Reshaping a nanobody against a DUF1491 family protein

The starting design is a 124-residue nanobody, and its target is a DUF1491 family protein from Ahrensia, possibly just one domain of it. All structures and changes in binding here are computed, not measured.

Target: MARLASSIVVAAITRMASLHNGAAYIRRRGTEGAGAIFITLYDAETRSYALYEPVPQSIASDEEIDRDSRAFSLLEEGKTDMDLNDRFTREERFDPDFWVVDIEGVSAEILKETILIV

Starting design: QVKLEESGGGLVQAGGSLRLSCAASERIDSKEVVAWFRQAPGAEREFVAVIFFNLELTYYADSVKGRFTISRDNAKVTVYLQMNNLKREDTAVYFCAVMPALRLSSSRSDKDYWGQGTQVTVSS

The two are predicted to dock like this:
Amino acid sequence: MARLASSIVVAAITRMASLHNGAAYIRRRGTEGAGAIFITLYDAETRSYALYEPVPQSIASDEEIDRDSRAFSLLEEGKTDMDLNDRFTREERFDPDFWVVDIEGVSAEILKETILIV
Amino acid sequence: QVKLEESGGGLVQAGGSLRLSCAASERIDSKEVVAWFRQAPGAEREFVAVIFFNLELTYYADSVKGRFTISRDNAKVTVYLQMNNLKREDTAVYFCAVMPALRLSSSRSDKDYWGQGTQVTVSS
Repeated sequence: MARLASSIVVAAITRMASLHNGAAYIRRRGTEGAGAIFITLYDAETRSYALYEPVPQSIASDEEIDRDSRAFSLLEEGKTDMDLNDRFTREERFDPDFWVVDIEGVSAEILKETILIV
Repeated sequence: QVKLEESGGGLVQAGGSLRLSCAASERIDSKEVVAWFRQAPGAEREFVAVIFFNLELTYYADSVKGRFTISRDNAKVTVYLQMNNLKREDTAVYFCAVMPALRLSSSRSDKDYWGQGTQVTVSS
């Protein structure tokens, strides 16, 4: 099965943030190839984070999304940094190989130009 | 429907160079990603290189980094893979793929944006 490695996708997200005068930080480094990618987006107006989670490939097929595609969905908004840390602590118990990329200074509309959000 | 045609393959001696082309039937959207993969006999397809048009970003597999360069023309209809200092291990069928940003299609359906491949053979 041919797809881009998770590390390449994270690099693309990081580059996107830089090009739009924002910043991206790797909060958690996962496995290079297949690690799940979680994205947080800071909203300066609400002073809170939005959390985007990867769409499972089985659900992606049901939504007519190519199963090899990396799609994301907005999971939660209005989260504190502590809420996110608690969430990722829980995620680590299920899957220790995931990535977390924090983005700031970039709007949700710009993010959607780079990644598929369903 | 976008159609892709690879060209530029052939037989070359080790240490030589080849330039592969991936020509699209229509302009490649700036949000799309173009990647090269290769498949040696008896192996699975492996990633070679990728170019993100709207991010001005390229990435390479470790095995080809420093020897291969991916680029595009200004009309955004042709992507190139310049292959220098070729080794016997580079012998494979090379495929280009056009896909939406940050995702790949591996299906051979009518929605596939894969070419038919071009053979590269590196002799001793």

Numbering runs sequentially along each chain, not by an antibody scheme. The binder's CDR2 residues Phe52, Leu55, Leu57 and Tyr59 lie along the target helix spanning Ile8 to Leu19. Its framework residues Phe37, Phe47 and Trp114 cover the target's Ala2 and Leu4, while CDR3 reaches Ser69 and the tail around Ile115. Each design modifies the template, the best design so far, initially this one.

If the template acquires N54T, L55F, L102F and L104T, which way does binding move?

Prediction: Downward, most likely. The binder shifts. Its Phe55 reaches the target's Thr114 but gives up Ala12 and a backbone hydrogen bond to Arg15, and its Thr104 loses the backbone pairing with Ser69. The two larger rings may fit poorly.

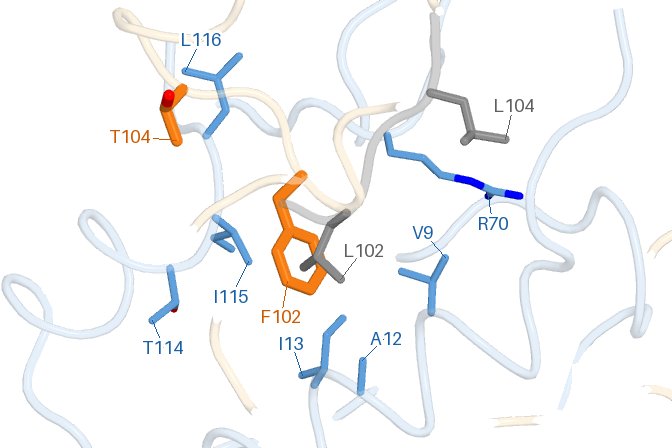
L102F and L104T near the target's Val9, Ile13 and Ile115, with old side chains gray, new ones orange and target residues blue. Only one of the repeated predictions is pictured each time, with dashes for its possible hydrogen bonds; the text follows the consensus of the predictions, so the two can differ.

Where does a design with L55I, L104I, S105R and S106P stand against the template?

Prediction: Behind it. The binder's Ile55 keeps leucine's contacts, but the pose moves, and Ile104 trades the bond to the target's Ser69 for contact with Arg70. The new Arg105 sits by the target's Arg3, where like charges may repel.

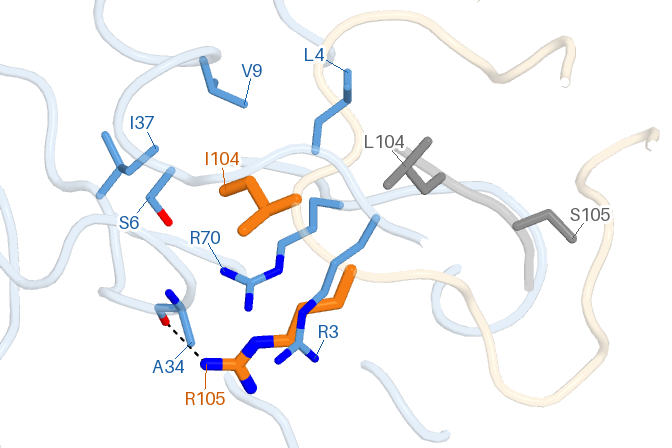
L104I and S105R near the target's Arg3 and Arg70, with the old binder laid onto the new pose.

After V33T, M99L, A101G and R103K, does the binder attach better?

Prediction: No, about as before, so the template stays. The binder's Leu99 gains the target's Leu4, and Lys103 leaves Leu116 for Glu113 and the backbone of Lys112. Its Leu102 loses Ile115, so gains and losses may cancel.

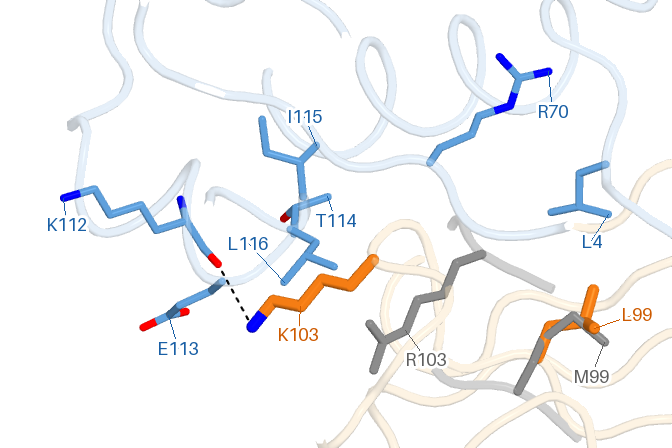
R103K and M99L near the target's Leu4, Lys112 and Glu113, with the old binder laid onto the new pose.

Would a design with E56D, L57F, A101G and D110G bind the target better or worse than the template?

Prediction: Better, and all four carry forward into a new template. The binder's Phe57 adds the target's Ala11 to Ala12 and Arg15, plausibly because small alanines leave room for a ring. Its Gly110 gains a backbone hydrogen bond to Ser69, and Leu104 now rests on Ile65 and Leu116. No single substitution can claim the credit.

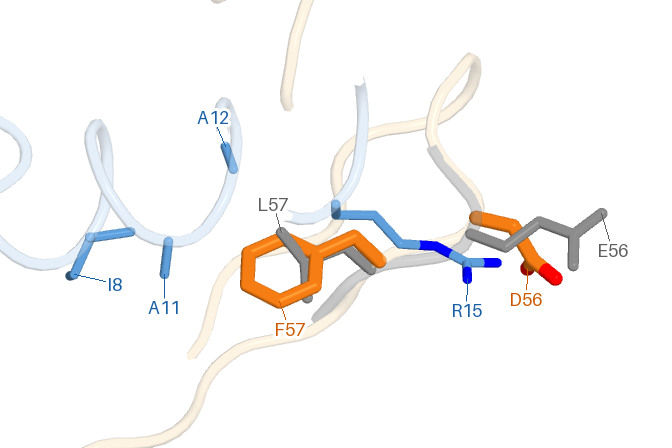
L57F and E56D beside the target's Ala11, Ala12 and Arg15.

How do L55Y and D112A affect recognition of the target?

Prediction: Recognition suffers. The binder's Ala112 removes a negative charge near the target's Asp68, which looks helpful. Its Tyr55, however, gains a hydrogen bond to Thr114 while losing Ala12 and Arg15. Phenylalanine lost the same partners, suggesting that rings sit differently from leucine here.

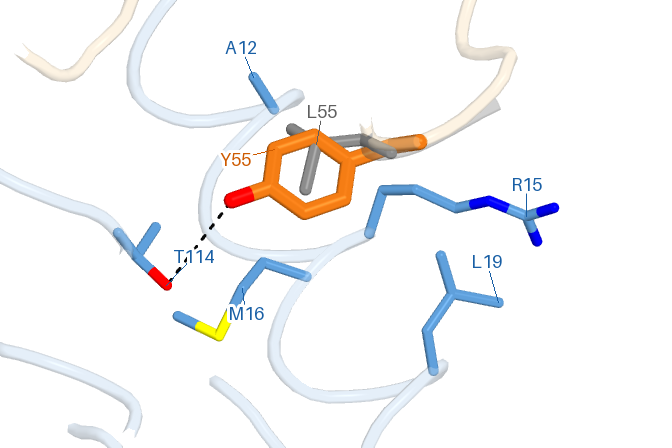
L55Y among the target's Ala12, Arg15, Met16, Leu19 and Thr114.

Which way does binding go with F52W, L55Y, F57S and L102I?

Prediction: Sharply downward. No reliable pose emerges, so new contacts cannot be read. All four original side chains touch the target's Ala12, and reshaping them together may spoil that shared fit.

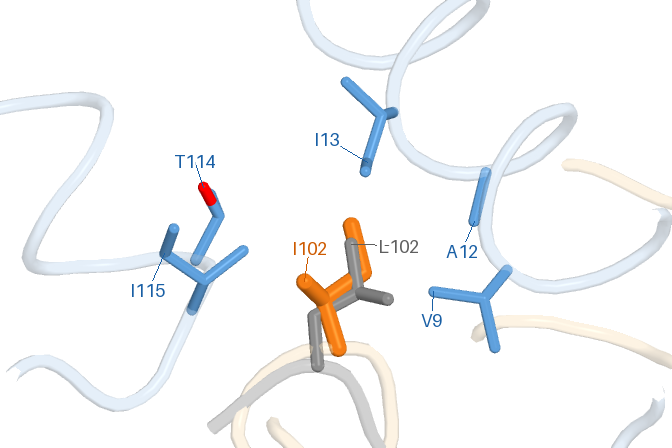
L102I near the target's Val9, Ala12, Ile13 and Ile115.

Where do F52Y, L55Q, P100F and L104A leave the binder relative to the template?

Prediction: Far behind. The pose changes, and the binder's Tyr52 keeps only the target's Ala12. Its polar Gln55 leaves the hydrophobic patch at Met16 and Leu19, a plausible cost. Its Ala104 pairs with the backbone of Glu113, but Leu102 loses its pairing with Leu116.

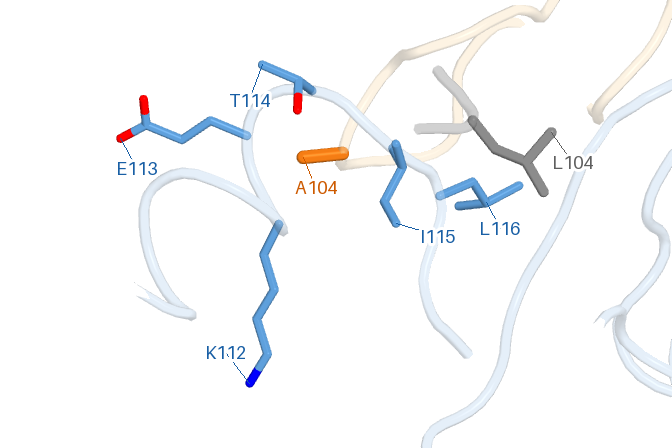
L104A by the target's Lys112 to Leu116, with the old binder laid onto the new pose.

Does the binder hold on better with V50Q and N54F?

Prediction: No, far less well, and its placement becomes uncertain. The template's Val50 rests on the target's Leu4, where a longer, polar glutamine may be unwelcome. A ring replacing Asn54, which only grazes the target's Leu19, could also contribute.

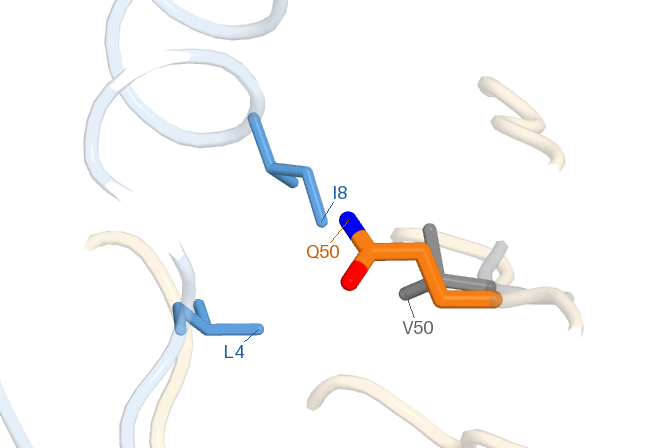
V50Q near the target's Leu4 and Ile8.

With N54M, Y59L, L104K and G110Y, would the design bind better or worse than the template?

Prediction: Worse. The binder's Leu59 still touches the target's Ile8, and Lys104 keeps Ile65 and Leu116, though it brings charge to a nonpolar spot. Its Tyr110 loses glycine's bond to Ser69, and Phe47 loses Leu4. Any of these might matter.

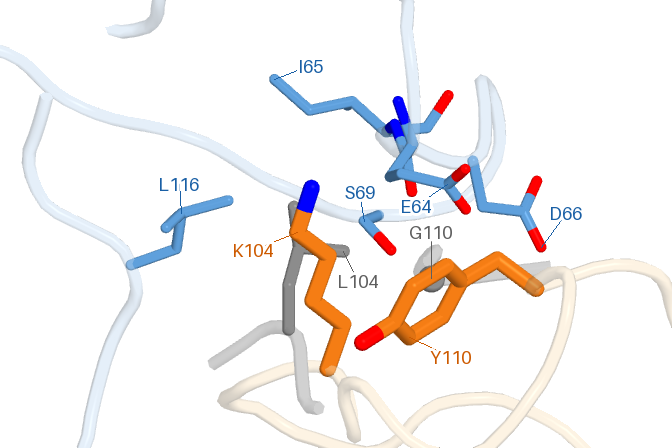
L104K and G110Y near the target's Ile65, Asp66, Ser69 and Leu116.

What do F52Y and F53A do to recognition?

Prediction: It improves greatly, and this design becomes the template. The contacts do not readily explain why. The binder's Tyr52 keeps the target's Ala12 but loses Leu4 and Ile8, and position 53 has no lasting contact either way. Elsewhere, its Leu102 gains Met16 and Lys111 gains Asp66, while Leu104 loses Ile65. F52Y also appeared in a much poorer design, so context seems important.

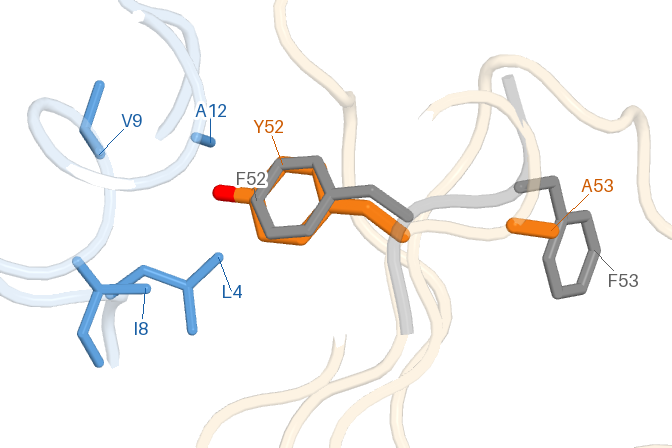
F52Y and F53A near the target's Leu4, Ile8 and Ala12.

If the template takes on Y59F and D112S, where does binding head?

Prediction: Probably nowhere, and neither is kept. The binder's Phe59 still covers the target's Ile8, so the hydroxyl seems dispensable. Its Ser112 replaces a like-charge encounter with a hydrogen bond to Asp68, but Gly110 loses its bond to Ser69, and Phe37 loses Ala2 and Arg3.

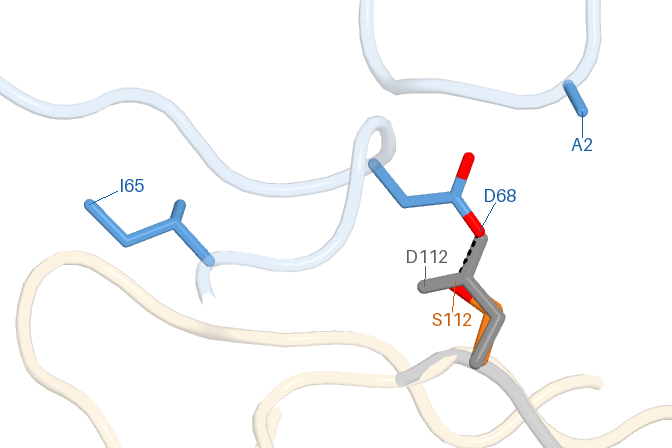
D112S beside the target's Asp68.

How does a design with Y52F and D56S compare with the template?

Prediction: It falls behind. The binder's Phe52 regains the target's Leu4, but Leu102 loses Met16. Neutral Ser56 cannot keep the salt bridge that the template's Asp56 now makes with the target's Arg15. Either substitution could be responsible.

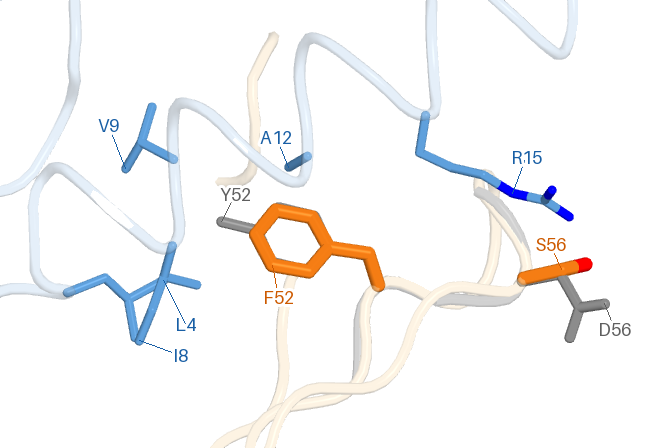
Y52F and D56S near the target's Leu4, Ala12 and Arg15.

Do Y52R and F57L help the binder attach?

Prediction: No, it attaches far less well, with no dependable pose. Both rings over the target's Ala12 are gone. Leucine at 57 is tolerated in the starting design, so suspicion leans toward the binder's Arg52, a charge placed by a nonpolar surface.

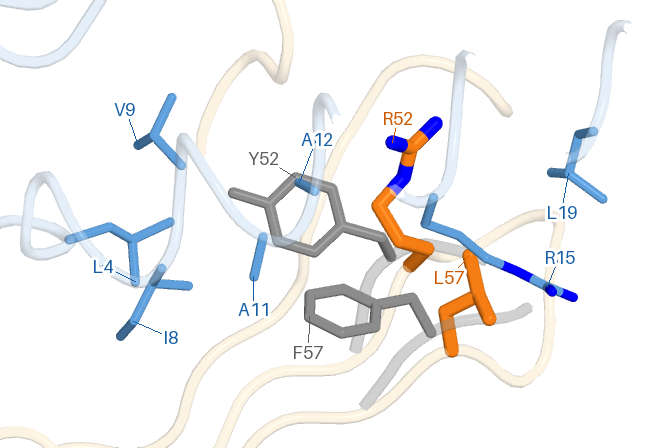
Y52R and F57L near the target's Ala12 and Arg15, with the variant laid onto the earlier design's pose.

Would a design with P100Y and L102H bind better or worse?

Prediction: Worse. The binder repositions, and its Tyr100 loses proline's contact with the target's Ser69. Its His102 leaves Ala12, Ile13, Met16, Ile115 and Leu116 for Arg3 and Leu4, while Arg103 loses contacts along the tail. Histidine is probably a poor filler for leucine's hydrophobic niche.

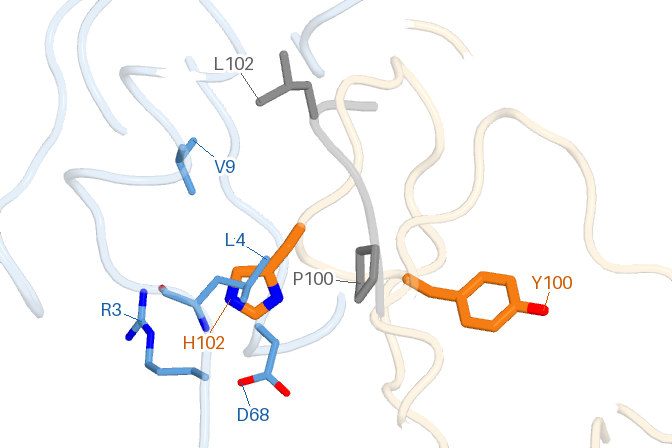
L102H and P100Y near the target's Arg3, Leu4 and Asp68, with the old binder laid onto the new pose.

How does recognition respond to R103Q, G110I, K111G and D112Y?

Prediction: It looks essentially the same, and the template stays. The binder's Gln103 still hydrogen-bonds to the target's backbone, at Glu113 instead of Lys112. Its positions 110 and 111 let go of Ser69 and Asp66, perhaps offset by Tyr112 bonding to Asp68 and touching Arg3.

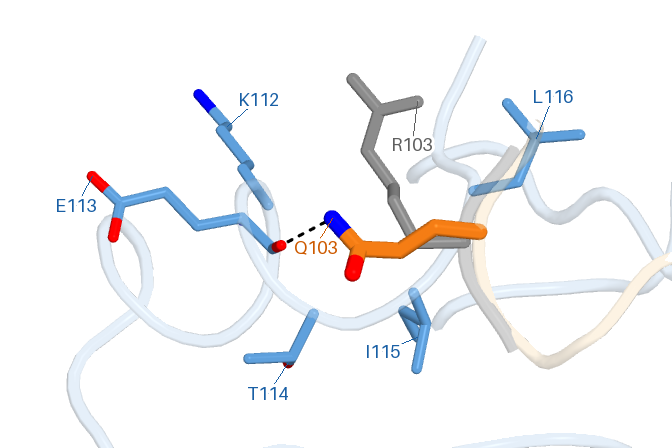
R103Q beside the target's Lys112, Glu113 and Thr114.

In which direction do L55T and F57L move binding?

Prediction: Steeply downward, with no trustworthy pose. The template's Leu55 and Phe57 together cover the target helix from Ala11 to Leu19. Smaller replacements, one of them polar, probably leave too little hydrophobic cover.

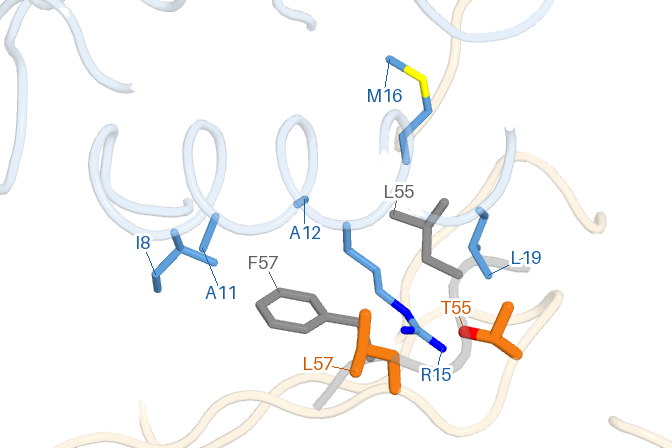
L55T and F57L along the target's Ala11 to Leu19, with the variant laid onto the earlier design's pose.

The best design overall carries F52Y, F53A, E56D, L57F, A101G and D110G. It is predicted to bind far better than the start, with a confidently modelled interface.

Final design: QVKLEESGGGLVQAGGSLRLSCAASERIDSKEVVAWFRQAPGAEREFVAVIYANLDFTYYADSVKGRFTISRDNAKVTVYLQMNNLKREDTAVYFCAVMPGLRLSSSRSGKDYWGQGTQVTVSS

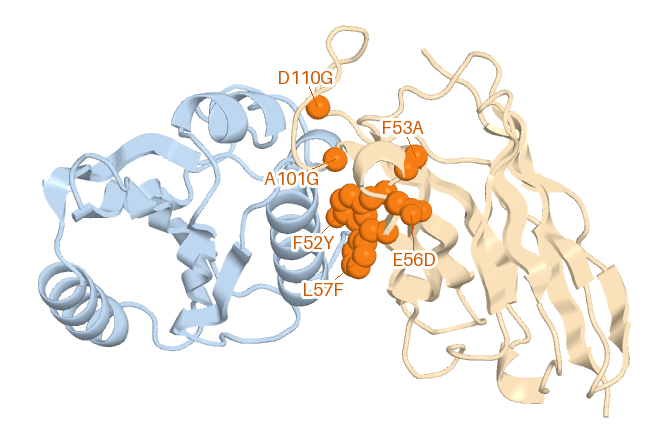
The whole final complex, with the target pale blue, the binder pale orange and side chains that differ from the start as orange spheres.

Although no substitution is tested alone, the predictions favor hydrophobic cover for the target helix. On the binder, that means Leu55 against Met16 and Leu19, rings at 52 and 57 over Ala12, and Leu102 between helix and tail. They favor Tyr52 paired with Ala53, an acidic residue at 56 facing the target's Arg15, and nonpolar Phe47 and Val50 on its Leu4.

The binder's positions 103 and 112 appear more forgiving, accepting varied hydrogen-bonding side chains, and either tyrosine or phenylalanine serves at 59. Gly110 supplies a backbone bond to the target's Ser69, though some designs hold level without it. The predictions argue against replacing Leu55 or Leu102, placing polar or charged groups at 50, putting arginine at 52, or bringing positive charge near the target's Arg3.